Changes to a minibinder against a Gemmataceae gamma-glutamylcyclotransferase family protein

Target sequence: MKWLFVYGSLRRGQENHHWLAGQRFQGEAVTRKCYRLVQHAGYPALVVAKSEQEAQTIAGEVWEVTEECLAALDAFEEVPRLYVRQSVCLADSWPQEVEAYFLSPQQADWAAGNKMPQGKSAKSV

Starting binder sequence: SEEEILEELLKSPNVFVRMIAGLLKKVRELRAQGKEEEIEIDLRRIEWAAEARKKFKDSPTYNPEEAEILEELIERAKAGQ

The two are predicted to dock like this:
Amino acid sequence: MKWLFVYGSLRRGQENHHWLAGQRFQGEAVTRKCYRLVQHAGYPALVVAKSEQEAQTIAGEVWEVTEECLAALDAFEEVPRLYVRQSVCLADSWPQEVEAYFLSPQQADWAAGNKMPQGKSAKSV
Amino acid sequence: SEEEILEELLKSPNVFVRMIAGLLKKVRELRAQGKEEEIEIDLRRIEWAAEARKKFKDSPTYNPEEAEILEELIERAKAGQ
Repeated sequence: MKWLFVYGSLRRGQENHHWLAGQRFQGEAVTRKCYRLVQHAGYPALVVAKSEQEAQTIAGEVWEVTEECLAALDAFEEVPRLYVRQSVCLADSWPQEVEAYFLSPQQADWAAGNKMPQGKSAKSV
Repeated sequence: SEEEILEELLKSPNVFVRMIAGLLKKVRELRAQGKEEEIEIDLRRIEWAAEARKKFKDSPTYNPEEAEILEELIERAKAGQ
């Protein structure tokens, strides 16, 4: 079992929440002020903020997920080319390490230097 | 029909089956709209999900009949049939 912070389309009531069917909700959460959201191909994506001035707190949810569910989500998110899964710093303590999907370093560098063209993506949360 | 099969697969307790069925349905919709150039990402996701599913044959929700149905539907989608 892994603990996943979701902040977009996987949240309750959002477009892709059904990928989490049968998984266990652990609670609402907020990140520490270390990140920002960018839009990538029509979806929100976490990146590490480059300065305190651009850093945000990001609201979301923590879910306990099976390795099978996580493997399916990794395939959908094109890990590791588009996204990577890594530890996320949350404001509150949790019993386990919590991970989240972050824009991959290659995509984050591109997004920071120039916005990725929008065009063909499904709508983000 | 293929539509009826996909709708049943979308109700599967298995997350891979639901995900692959949903992506297959999206490919069919994009082709019906003449947007052939837009399906490549979805086909890639289908292939990765199908490959990843092979590692979870011991899953409580694994159904080999669903796996066989999905393999055929994936091949038809890749062939444009």

The target is a gamma-glutamylcyclotransferase family protein from Gemmataceae, or possibly one domain of it. The site centres on a helical surface where the target's small A71, A72 and A75 lie alongside its aromatic W19 and F76, bordered by H18 and the acidic E67, E68 and E78. The 81-residue binder meets it with helices 2 and 3 and nearby loops.

All structures and outcomes here are computed rather than measured, with binding inferred from predicted complexes. Each mutant is made from and compared with the current lead, the best design so far, and only changes that improve on it are carried forward.

G22S adds a small polar side chain to binder helix 2, where glycine has no steady target contact. This mutant is predicted to engage the target more strongly than the starting design does. The serine forms a hydrogen bond to target W19, probably helping to secure that ring at little cost in space. G22S is carried forward in the current lead.

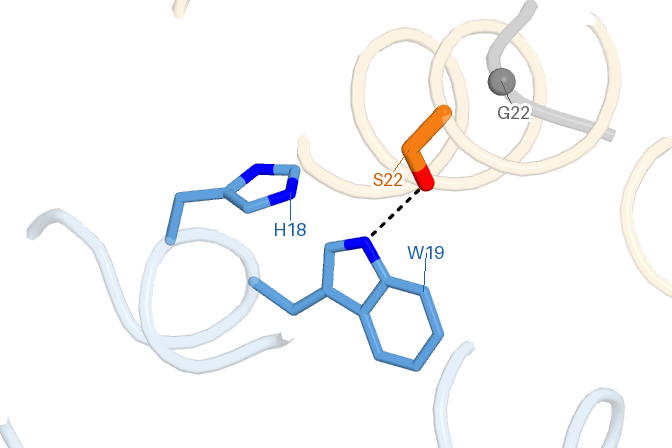
G22S with target H18 and W19, showing the old residue in gray, the new in orange and the target's in blue. Only one of the repeated predictions is pictured each time, with dashes for its possible hydrogen bonds; only those that persist from model to model count as bonds in the text.

N14G removes a binder loop side chain that hydrogen bonds to target E68. With this change, predicted affinity slips. Glycine makes no lasting contact, and although binder T61 picks up a bond to E68, binder S22 loses its bond to target W19. A more flexible loop may position the adjoining helix less well.

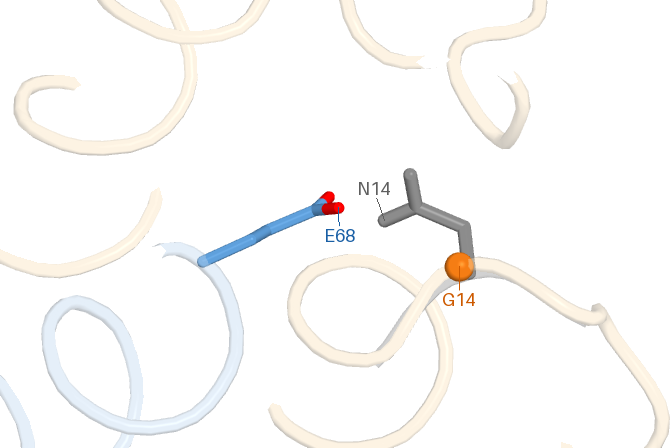
N14G with target E68.

M19A shortens a binder helix 2 residue that nestles among target W19, A72, L73 and F76. All told, the mutant is predicted to bind far more weakly. Alanine reaches only W19, and binder S22 loses its hydrogen bond. A lone methyl group probably offers too little nonpolar bulk to seat the helix against this patch.

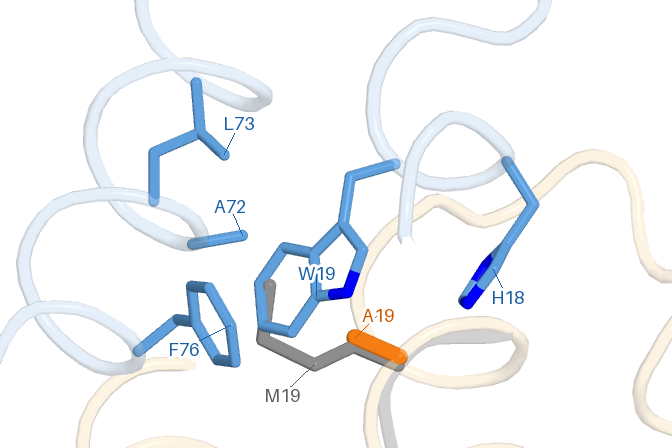
M19A with target H18, W19, A72, L73 and F76.

S22P replaces the binder serine that hydrogen bonds to target W19. This helix 2 change greatly weakens predicted binding. Proline holds no steady contact with the target. It lacks both the hydroxyl and a backbone amide hydrogen, so it likely distorts the helix as well as giving up the bond.

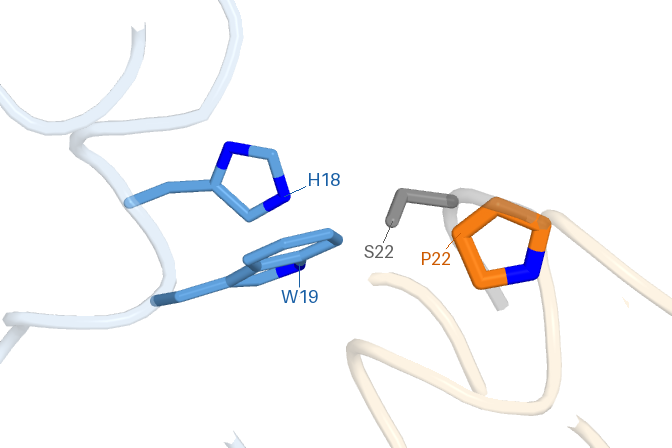
S22P with target H18 and W19.

A49R puts a long, charged side chain in binder helix 3, where alanine just grazes target A75. The mutant is expected to engage the target far less strongly than the current lead does. The arginine cannot be placed with confidence, so contacts do not explain the result, though lack of room is plausible.

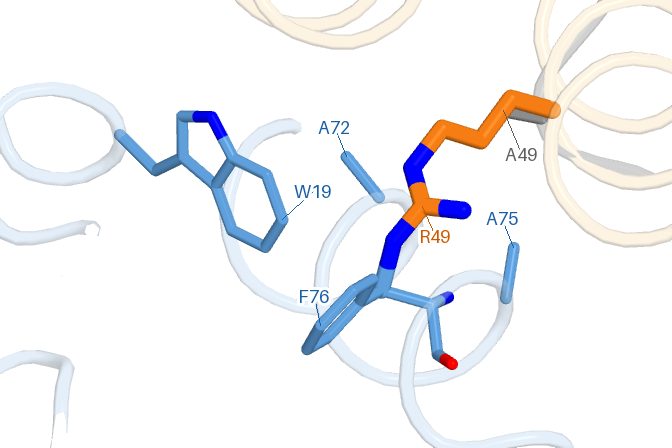
A49R with target W19, A72, A75 and F76.

F56N exchanges a binder loop ring, which rests against target E67, E68 and A71, for a small amide. Here modelled affinity falls sharply. Asparagine only brushes A71. The ring probably matters because it covers that alanine and the nonpolar stems of the glutamates, which offer packing surface despite their charged tips.

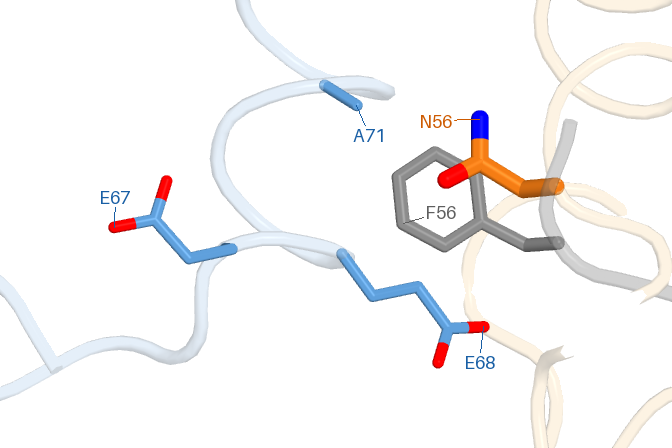
F56N with target E67, E68 and A71.

L10F enlarges a binder helix 1 residue in glancing contact with target H18. Overall, the mutant binds more weakly in the prediction. Phenylalanine finds no steady partner, and the bond from binder S22 to target W19 disappears. The effect may be indirect, with the ring nudging helix 2.

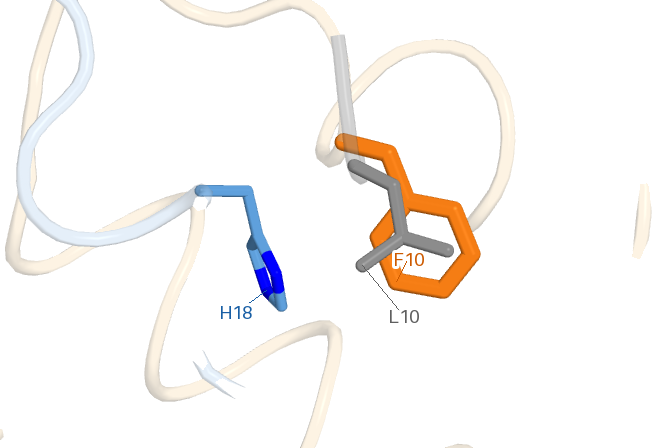
L10F with target H18.

M19R brings a charge to the binder position that contacts target W19, A72, L73 and F76. This central change greatly weakens computed binding. The arginine's placement is uncertain, leaving no contacts to interpret. A likely difficulty is the cost of burying a charge among nonpolar residues.

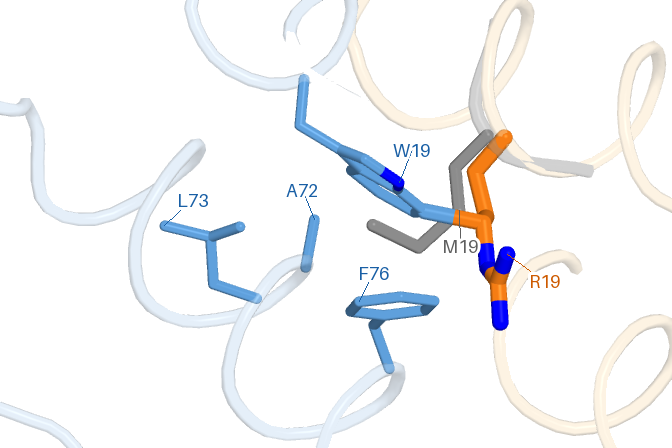
M19R with target W19, A72, L73 and F76.

F16W enlarges the binder helix 2 ring that lies against target E68, A71 and A72. The mutant is predicted to engage the target much less strongly than the current lead does. Tryptophan keeps those partners, reaches target A75 and hydrogen bonds to E68. However, binder S22 loses its bond to target W19 and binder F56 leaves target E67, suggesting that the larger ring gains contacts by displacing others.

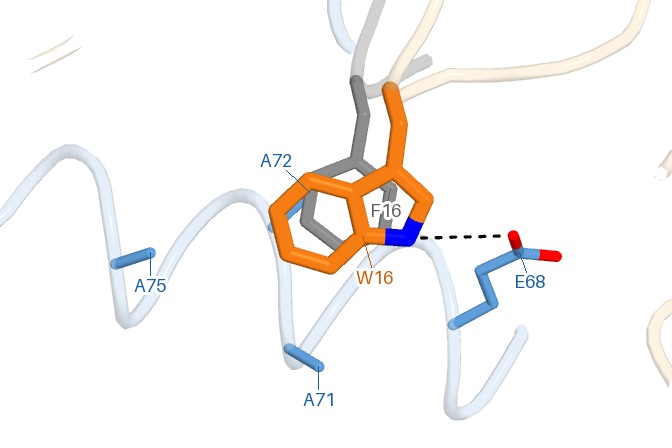
F16W with target E68, A71, A72 and A75.

S59Y replaces a binder loop serine that hydrogen bonds to target E68. With tyrosine there, predicted affinity drops steeply. The ring leans on E68 without the hydrogen bond, and binder T61 bonds to that glutamate instead. Tyrosine probably carries its hydroxyl too far out to do the serine's job.

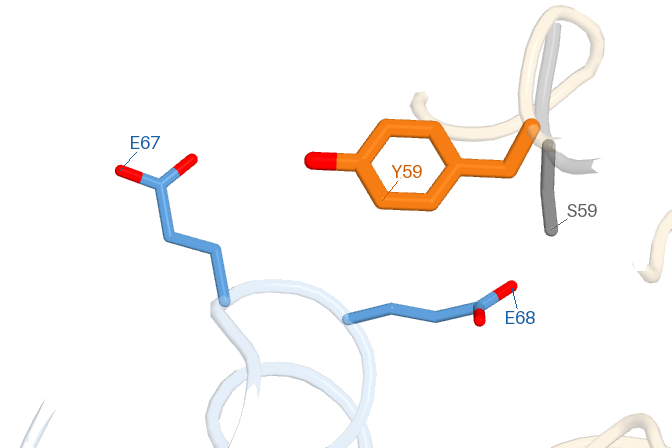
S59Y with target E67 and E68.

V15T swaps a methyl for a hydroxyl in a binder helix 2 residue tucked against target W19, E68, C69 and A72. All told, the mutant is expected to bind far more weakly. Threonine retains only A72. Binder M19 also loses target L73, binder L23 loses target F76, and binder S22 loses its hydrogen bond. Since the two side chains have similar shapes, polarity is the likely problem.

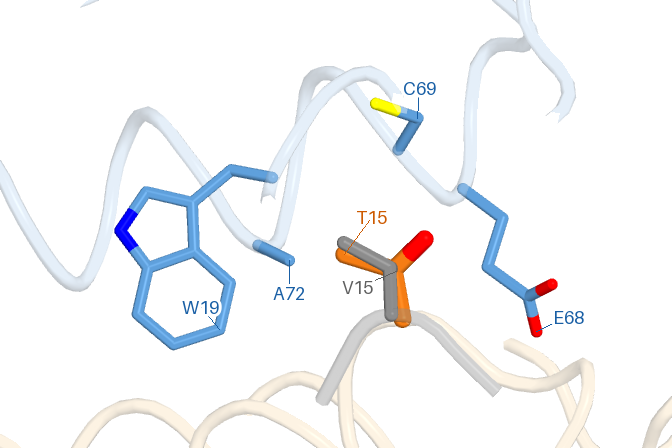
V15T with target W19, E68, C69 and A72.

F16I substitutes a branched aliphatic chain for the binder ring covering target E68, A71 and A72. This helix 2 change weakens predicted binding. Isoleucine touches only E68. Binder S22 and W48 gain some packing, but binder V15, R18 and M19 each lose a contact. Taken with F16W, this suggests that phenylalanine has the size and flatness to suit the target's alanines.

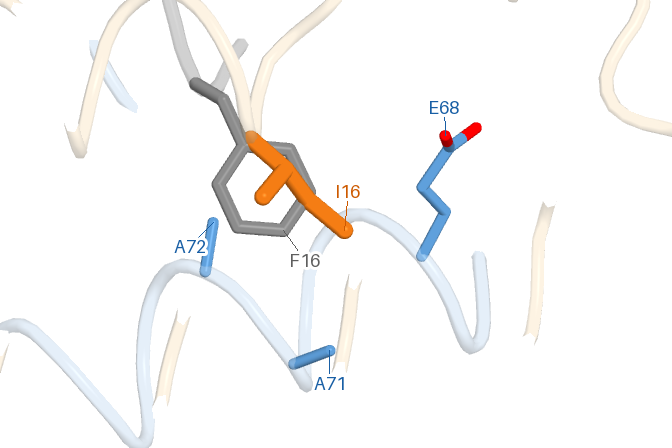
F16I with target E68, A71 and A72.

V15Y puts a large ring where the binder's valine meets target W19, E68, C69 and A72. As modelled, the mutant engages the target far less strongly than the current lead does. No reliable position emerges for the tyrosine, so crowding in a space suited to valine is only a possible explanation.

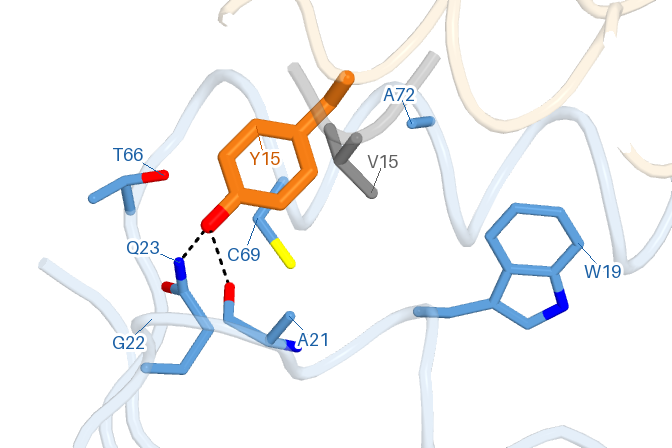
V15Y with nearby target residues, including W19, C69 and A72.

A52L lengthens a binder helix 3 residue that lightly touches target A71 and A75. Once this change is made, computed affinity falls a long way. Leucine still only skims both alanines, while binder S22 rests against target W19 without its hydrogen bond. The contacts say little about so large a loss, though the extra bulk may shift the binder.

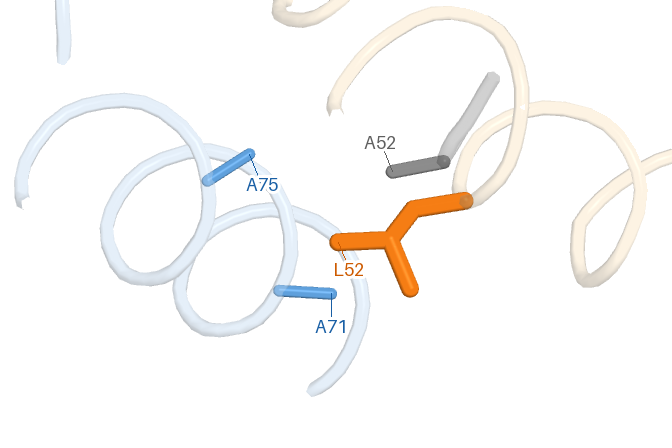
A52L with target A71 and A75.

E37A removes a charge from binder helix 3, at a position with no steady target partner. Overall, the mutant is predicted to bind about as well as the current lead, and it is not kept. Alanine has no partner either, so this position probably lies outside the working interface.

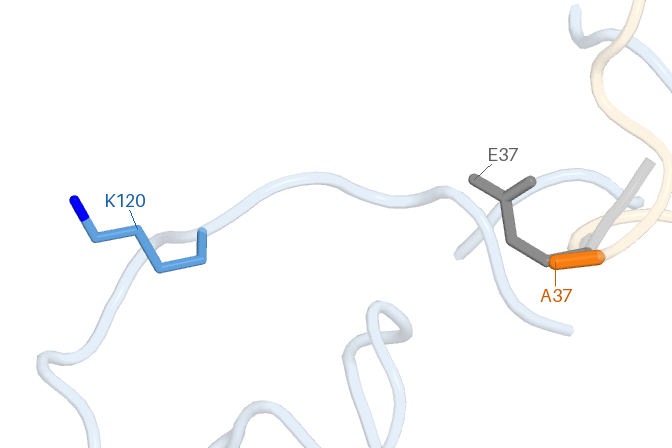
E37A with target K120.

R18L replaces the binder arginine that hydrogen bonds to the backbone of target H18. This helix 2 change leaves predicted binding essentially as it is, and the current lead keeps arginine. Leucine makes only faint contact with target H18 and W19. The hydrogen bond appears dispensable, perhaps because water can satisfy that backbone equally well.

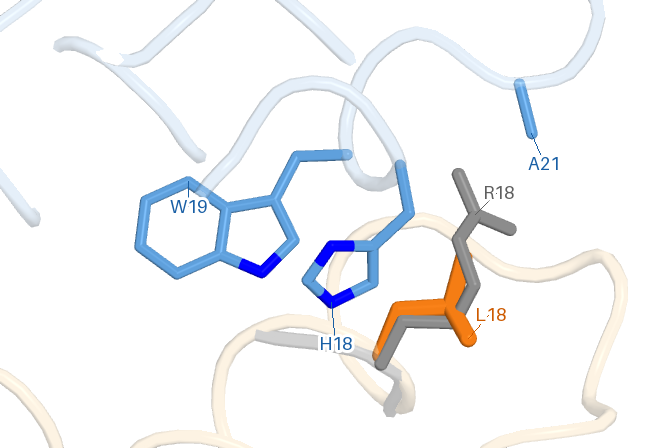
R18L with target H18, W19 and A21.

M19V puts a shorter, branched side chain where the binder's methionine spans target W19, A72, L73 and F76. The mutant is predicted to engage the target about as strongly as the current lead does, and is not carried forward. Valine reaches only W19, but binder R18 gains a bond to the W19 backbone, and binder S22 adds packing on W19 and a bond to target H18. Unlike alanine, valine may be bulky enough to support this compensating arrangement.

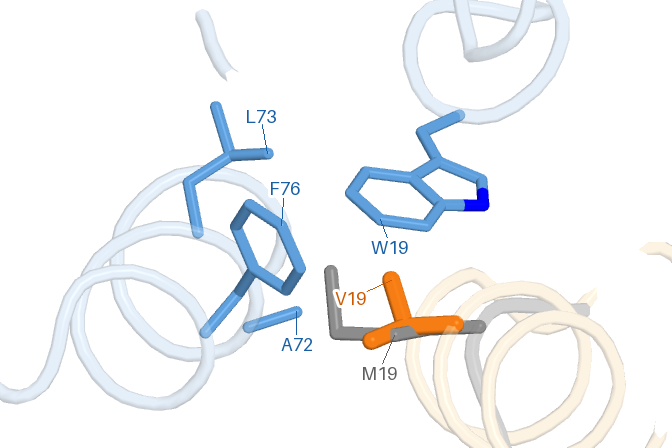
M19V with target W19, A72, L73 and F76.

M19Y sets an aromatic ring in place of the same binder methionine, among target W19, A72, L73 and F76. With this change, predicted affinity drops sharply. Tyrosine contacts target W19, A75 and F76. Binder S22 loses its hydrogen bond, binder L23 leaves F76, and binder R45 trades its bond to the F76 backbone for a salt bridge with target E78. The rigid ring probably pushes the surrounding contacts out of register.

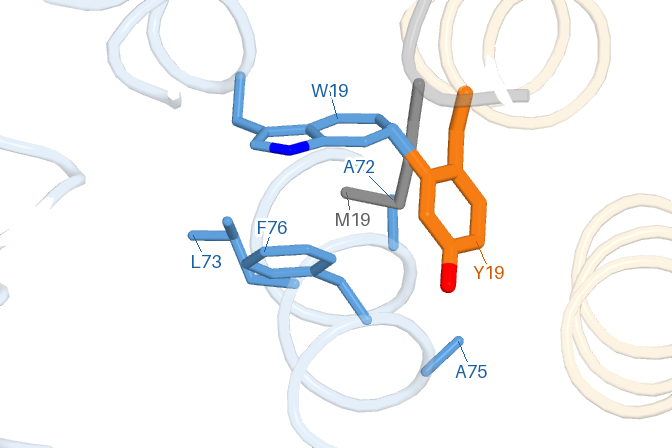
M19Y with target W19, A72, L73, A75 and F76.

W48N replaces a bulky binder helix 3 ring, which lies against target E78, with a small amide. All told, the mutant is predicted to bind more strongly. Asparagine settles against target A75, and binder R44 now packs along E78 in addition to their salt bridge. Removing the ring may let the helix sit more snugly at this polar edge. W48N joins the current lead.

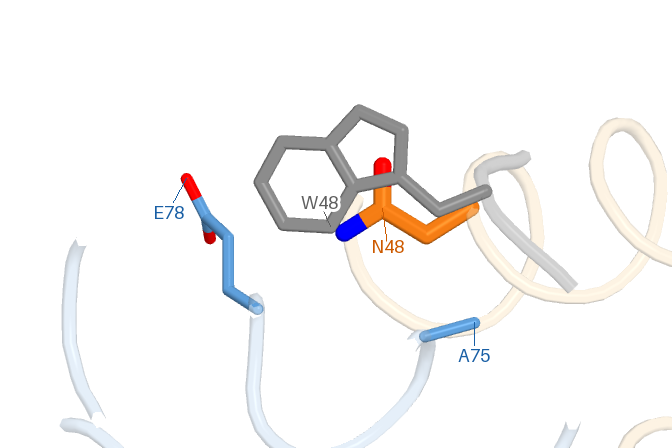
W48N with target A75 and E78.

The best design overall is G22S/W48N, which has a confidently modelled interface and is predicted to bind far better than the starting design.

Final binder sequence: SEEEILEELLKSPNVFVRMIASLLKKVRELRAQGKEEEIEIDLRRIENAAEARKKFKDSPTYNPEEAEILEELIERAKAGQ

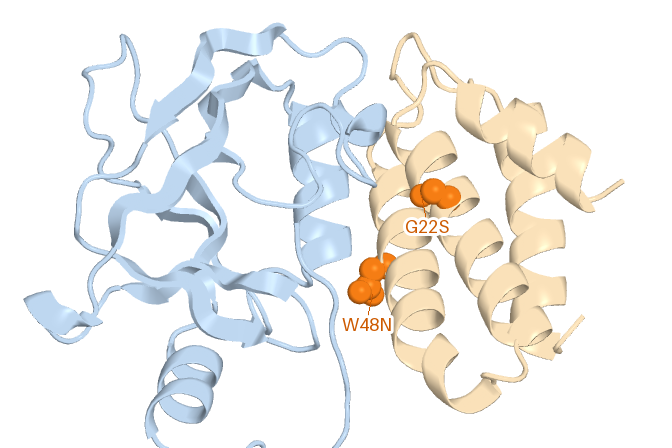
The final complex, with the target in pale blue, the binder in pale orange and the G22S and W48N side chains as orange spheres.

The predictions favor a closely fitted nonpolar core over target W19, A71, A72 and F76, carried by binder positions 15, 16, 19 and 56. Position 15 prefers compact, nonpolar valine, and phenylalanine is the best residue tried at 16 and 56. Position 19 calls for a nonpolar, nonaromatic side chain of moderate size, with methionine and valine both serving.

Around that core, the predictions favor small polar binder residues: S22 bonding to target W19, N14 and S59 bonding to target E68, and N48 beside target A75. Binder R44 pairs with target E78 and binder R45 bonds to the backbone of target F76, although neither arginine is tested by a change. Binder positions 18 and 37 each tolerate the one substitution tried.

The changes to avoid in the binder, on these predictions, are added bulk at 15, 16, 49, 52 or 59, a polar residue at 15 or 56, alanine, arginine or tyrosine at 19, glycine at 14 and proline at 22. Many mutants with weaker predicted binding lose the bond from binder S22 to target W19 even when the change lies elsewhere, so a new contact is best judged together with what it displaces.